# Side-chain changes in a minibinder for a CDK2-interacting protein-like target

The target was Cyclin-dependent kinase 2-interacting protein like, from Araneidae.

Target sequence: MSSKKLTGNKRIIHDSVVDLYNCIQKWKFLTSDCYSTVKSICLIKQNSLHDEDQNEAEEPISSFSELENLSCELLQKLKKLEAVAEKIRQIPRKLKSVRELSDLQQSTDENFDLELSKLSIICETSTEIEQMYTKEFKMKSNIAKEICILTKESQLTFFEAYWKYEPNIDREIVDSYLKRMIFILELHSQLS

Starting binder sequence: SRSERVKEYRRKAKRNPKRFVKYLLNLLILAAENPDSEELSEGVDIGFEVLMDFMKEEYRKRAR

Predicted structure:
């Protein structure tokens, strides 16, 4: 009764949901790391706006070099985040392909209809998650391109808040959807 | 009144900063599409003021 062996499409579905969960955890780590760099850029630029009023232009090369280093650092971290976003983007595509193949193999088994319904739920929830992360990455990429050329403190604060609070990702929904998918897969294991 | 909008925006930011940031983005878009609207322009100005105060307070909490 305790067989945990997964075969065929069931193994692909299980591994895809585990991969999605792992990608989302890696995203959290990478965005927090990116955010520390974003805060440093904002701090330097805000201090530079202050120093301009006090006529401290004698250190423009030092501030420019530091901003250039931080911008390069942010872009390097953003490449890592982009790779995670691409992995997240591919997961619902793979799951939809598995669903299409499963539908073509349709049988009269009552359990087949239930399992296909479960797979459809997994496809739908993973797609909604992917759309949130795709939109968020596009926003973060745009912020990184513009943050060093901003001249107003309110704009800098606005971009910093956007990065920190990730407005395109509804964390409660993502967490709920991950729990639902994990529950479905564990219930499937019990039935086999 | 401006004072009432400031209080309303402060409550929104404290309750759910993520939703407040999203609200400000939508407000910016509407203001850009309606450049003659003084109401939308004032809303953006108030929104930025409140967000700046909120973020300064968040920094102070983390520095402690």

All structures here were computed, and every effect on binding is a prediction rather than a measurement.

1. Leu24Phe changed a leucine in the binder's second helix that only grazed the target's Phe158. The variant was predicted to weaken binding relative to the starting design, which remained the working design. The model could not place it reliably, perhaps because the ring needed more room than leucine.

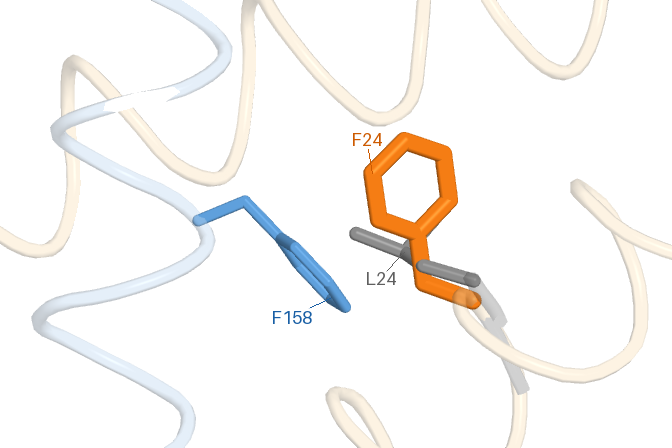
Leu24Phe beside target Phe158, with the old side chain in gray, the new one in orange and the target in blue. Here and below, any dashes link polar atoms that lie close in one sampled model; the description keeps to bonds found in a majority of the models.

2. Met55His + Lys56Tyr altered the binder's third helix, where Met55 rested against target Thr157, Glu160 and Ala161, and Lys56 brushed target Glu153. The pair was predicted to impair binding and was dropped. No dependable binding arrangement emerged. A polar ring may have been a poor substitute for flexible methionine, though either change could have been responsible.

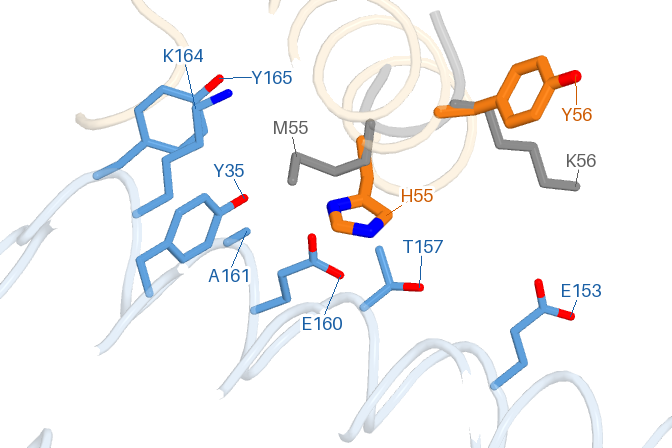
Met55His + Lys56Tyr laid onto the earlier design's pose, near target Glu153, Thr157, Glu160 and Ala161.

3. Leu24Val shortened the binder residue at the edge of target Phe158. By the model, this variant was less likely to bind, so leucine stayed. Its placement was uncertain, but valine's shorter reach and lower preference for helices were plausible causes.

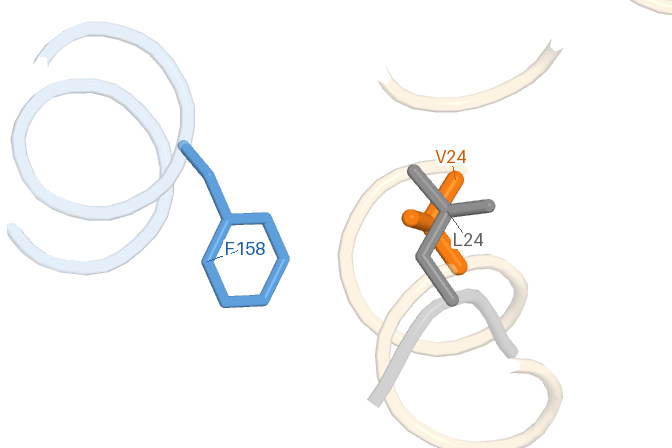
Leu24Val next to target Phe158.

4. Arg62Glu reversed a positive charge in the third helix that sat near the target's positive Lys39 and Lys164. It was predicted to stabilize the complex and became the working design. Glutamate formed salt bridges with both lysines, although binder Leu28 lost its packing against target Phe158. Relief of charge repulsion probably contributed to the gain.

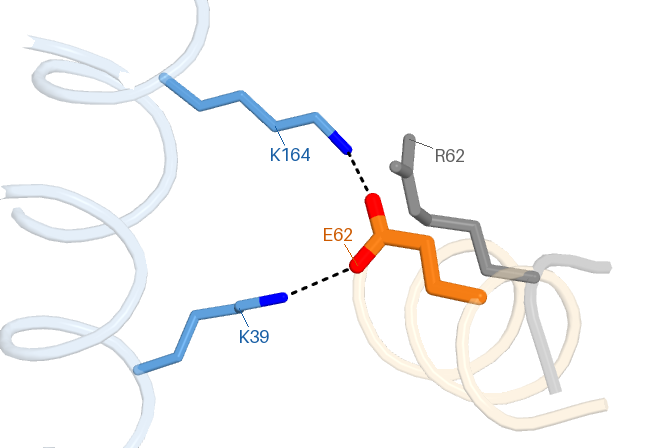
Arg62Glu with target Lys39 and Lys164.

5. Met55Leu put a branched side chain where methionine lay across target Thr157, Glu160 and Ala161. Predicted binding weakened sharply, and the change was discarded. The model found no convincing fit. Since leucine is also hydrophobic, shape seemed to matter here.

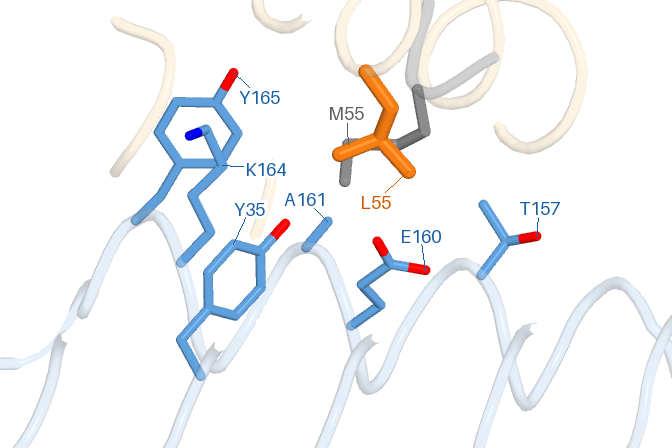
Met55Leu facing target Thr157, Glu160 and Ala161.

6. Leu25Ile + Lys56Arg changed a second-helix leucine that contacted target Phe158 and Tyr162, along with the lysine near target Glu153. Predicted binding was essentially unchanged, and neither change was kept. Ile25 held both aromatic contacts and added target Pro167, while Arg56 formed a salt bridge with Glu153. Binder Val21 and Leu28 gained packing, and Lys22 lost it. The contacts did not explain why these additions brought no benefit.

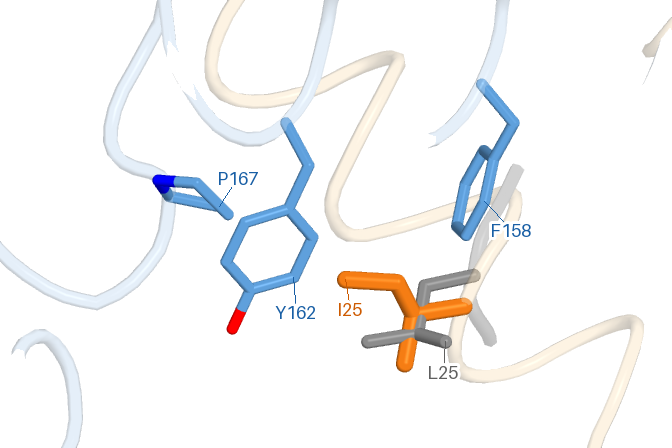
Leu25Ile among target Phe158, Tyr162 and Pro167.

7. Met55Phe introduced an aromatic ring at the binder's contact with target Thr157, Glu160 and Ala161. This was predicted to destabilize the complex severely, so methionine remained. No reliable bound structure resulted. The rigid ring may have been unable to follow the surface as methionine did.

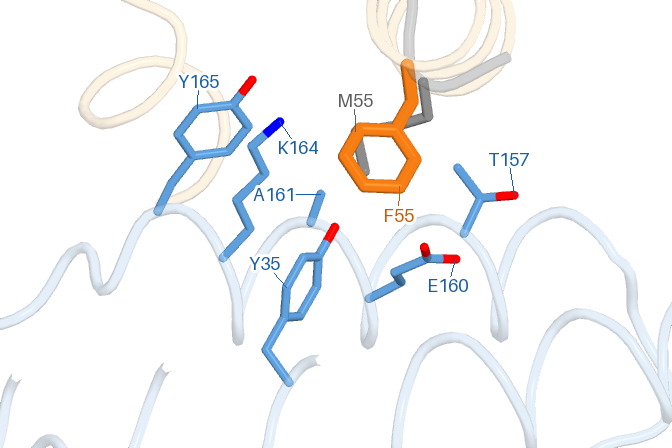
Met55Phe near target Thr157, Glu160 and Ala161.

8. Leu25Ile + Glu58Tyr replaced the leucine against target Phe158 and Tyr162 and a third-helix glutamate that lightly touched target Lys164 and Tyr165. The model rated the variant far less likely to bind, and it was set aside. Its position on the target was unresolved. Ile25 had been tolerated in variant 6, so suspicion fell on trading an acid near a lysine for a bulky ring, though that change was not tested alone.

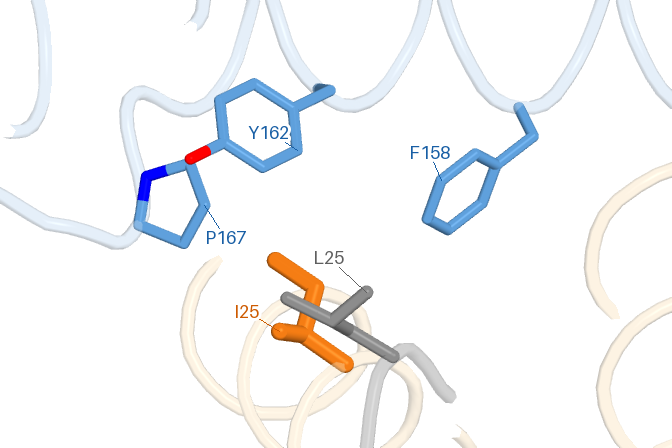
Leu25Ile beside target Phe158, Tyr162 and Pro167.

9. Glu62Gln neutralized the binder residue that bridged target Lys39 and Lys164. It was predicted to leave binding about the same, and the working design kept glutamate. Glutamine made only glancing contact with the lysines. The benefit in variant 4 therefore probably owed more to removing arginine than to forming salt bridges.

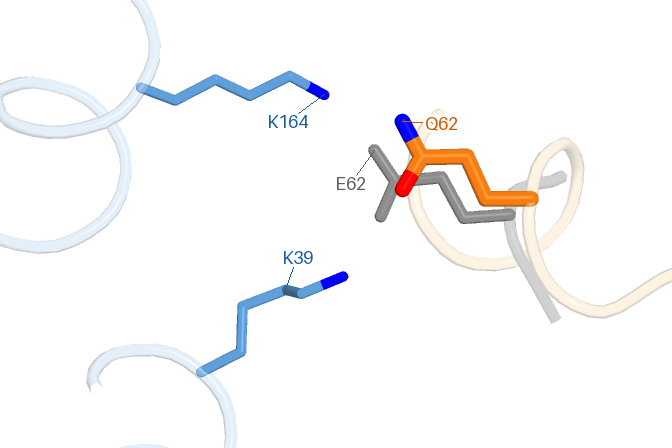
Glu62Gln with target Lys39 and Lys164.

10. Val21Tyr + Met55Lys enlarged a second-helix valine nestled against target Ala161 and Tyr162, and placed a charge where methionine met target Thr157, Glu160 and Ala161. Together they were predicted to impair binding greatly, and both were dropped. The model could not settle on a bound arrangement. Crowding by tyrosine, partial burial of lysine's charge, or both could have been responsible.

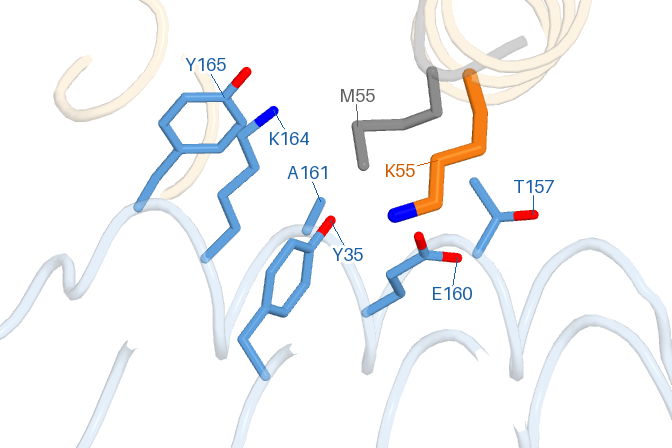
Met55Lys laid onto the earlier design's pose, near target Thr157, Glu160 and Ala161.

11. Leu25His put a polar ring in place of the leucine touching target Phe158 and Tyr162. The change was predicted to strengthen binding greatly and entered the working design. Histidine kept both contacts and added a hydrogen bond to Tyr162, while binder Val21 gained contact with target Pro167. Combining packing with a well-placed polar bond likely explained the gain.

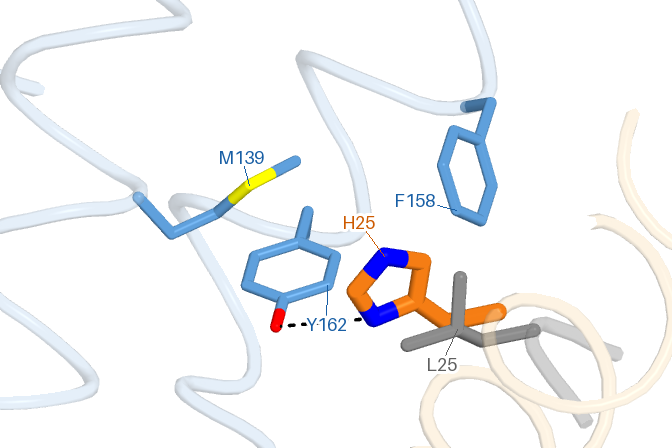
Leu25His among target Met139, Phe158 and Tyr162.

12. Phe48Ile + Leu51Pro changed two third-helix residues. Phe48 had leaned on target Ser154 and Phe158, and Leu51 on target Thr157, Phe158 and Ala161. A large destabilization of the complex was predicted, and the pair was discarded. The variant had no trustworthy placement. Proline probably disrupted the helix, although losing the phenylalanine ring may also have mattered.

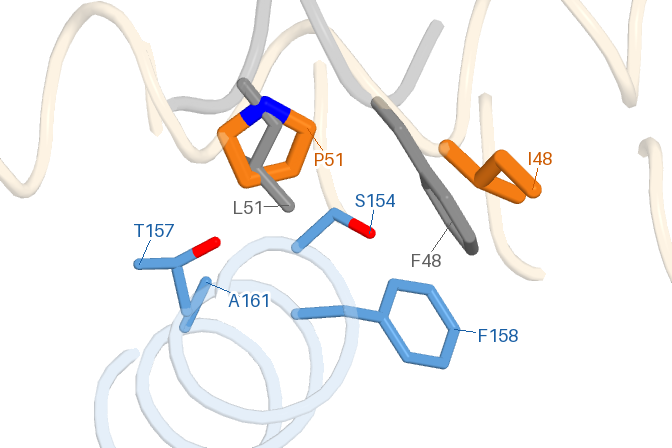
Phe48Ile + Leu51Pro opposite target Ser154, Thr157, Phe158 and Ala161.

13. Lys18Tyr + Tyr59Asn involved both contacting helices. In the second, Lys18 hydrogen-bonded to the backbone of target Tyr165, Glu166 and Ile169 and lay against Tyr165 and Pro167. In the third, Tyr59 skimmed target Lys39 and Glu160. The variant was predicted to weaken binding and was not kept. Tyr18 contacted target Ile169, Asn59 hydrogen-bonded to target Glu160, and binder Met52 lost contact with target Ser154. Losing the backbone bonds may have outweighed the additions.

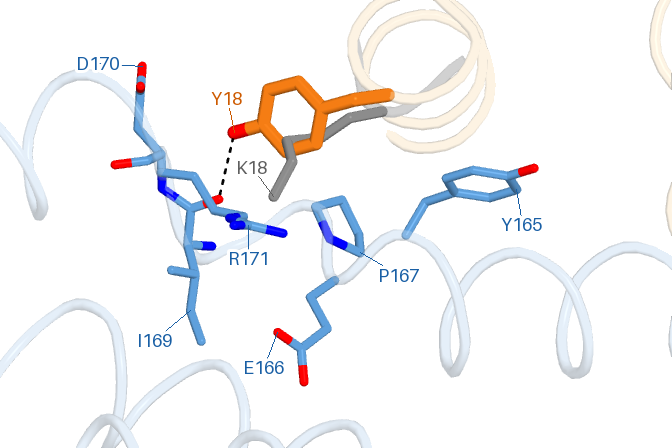
Lys18Tyr beside target Tyr165, Glu166, Pro167 and Ile169.

14. Met55Phe again replaced the methionine over target Thr157, Glu160 and Ala161, now in a binder carrying His25. It was predicted to impair binding, so methionine stayed. This time the ring could be placed, keeping those contacts and reaching target Lys164 and Tyr165. However, binder Lys18 lost its hydrogen bond to Tyr165, and binder Phe54 and Val21 lost packing against target Tyr165 and Pro167, respectively. The ring seemed to fit only at its neighbors' expense.

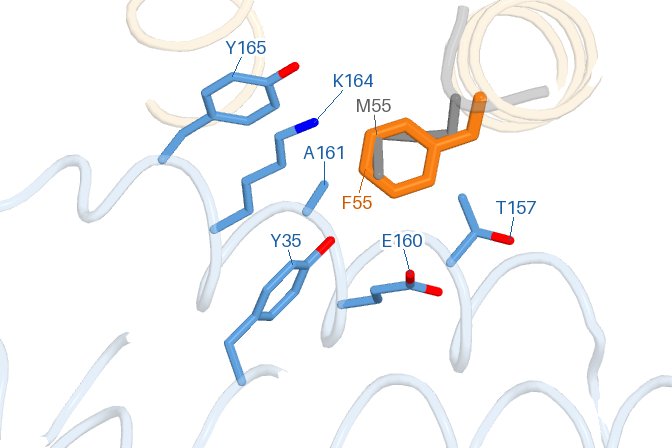
Met55Phe with target Thr157, Glu160, Ala161, Lys164 and Tyr165.

15. His25Ile exchanged the binder ring that touched target Phe158 and hydrogen-bonded to target Tyr162 for a branched hydrocarbon. By the model, the variant was much less likely to bind, and histidine was retained. Isoleucine contacted both residues and target Pro167 but could not form the hydrogen bond, suggesting that this bond was worth more than extra hydrophobic contact.

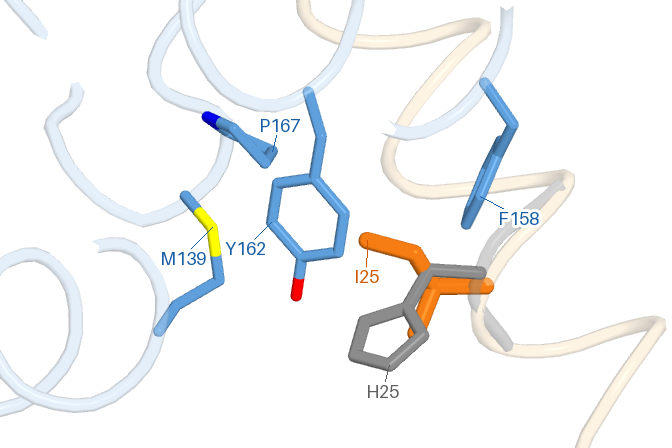
His25Ile among target Met139, Phe158, Tyr162 and Pro167.

16. Lys18Ser + Tyr59Arg shortened the lysine bonded to the backbone of target Tyr165, Glu166 and Ile169, and replaced the tyrosine loosely touching target Lys39 and Glu160. The pair was predicted to improve binding and was carried forward. Ser18 kept the packing and backbone bond with Tyr165, and Arg59 formed a salt bridge with Glu160. Binder Arg19 also paired with target Asp170, and binder Glu58 hydrogen-bonded to Tyr165. Better charge matching probably helped, but neither change could be credited alone.

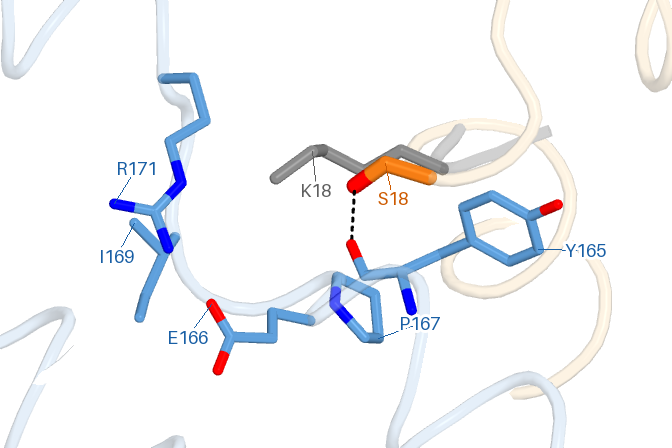
Lys18Ser beside target Tyr165, Glu166, Pro167, Ile169 and Arg171.

Variant 16 was the best design overall. It carried Lys18Ser + Leu25His + Tyr59Arg + Arg62Glu and was, by the model, far more likely to bind than the starting design, with a confidently predicted interface.

Final binder sequence: SRSERVKEYRRKAKRNPSRFVKYLHNLLILAAENPDSEELSEGVDIGFEVLMDFMKEERRKEAR

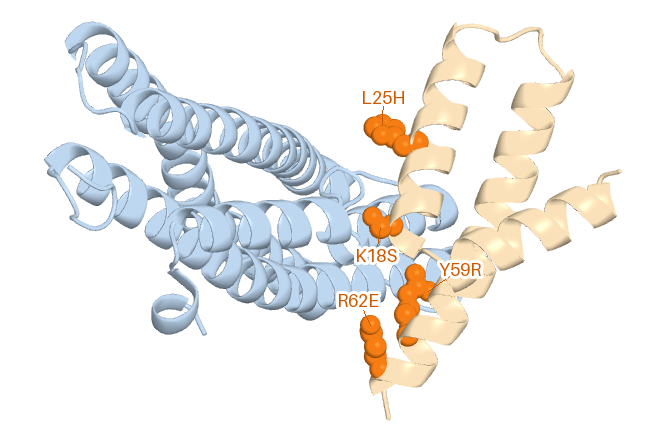
The final complex, with the target in pale blue, the binder in pale orange and side chains that differ from the start as orange spheres.

Against this target, the predictions favored a closely fitted hydrophobic center. Binder Val21, Leu24, Leu28, Phe48, Leu51, Met52 and Met55 covered the target helix around Ser154, Thr157, Phe158 and Ala161, while binder Pro17 and Phe54 met target Tyr165. Position 55 did best with flexible, unbranched methionine, position 24 with leucine, and position 25 with a histidine that both packed and hydrogen-bonded to target Tyr162.

Around that center, the predictions favored compatible charges: glutamate or neutral glutamine at binder position 62, facing target Lys39 and Lys164, and arginine at 59, facing target Glu160, together with a serine at 18 that preserved a bond to the backbone of target Tyr165. They argued against positive charge beside the target's lysines and rings or branching at binder position 55. Less certainly, because these came in paired changes, they disfavored tyrosine at 18, 21 or 58 and proline within the third helix.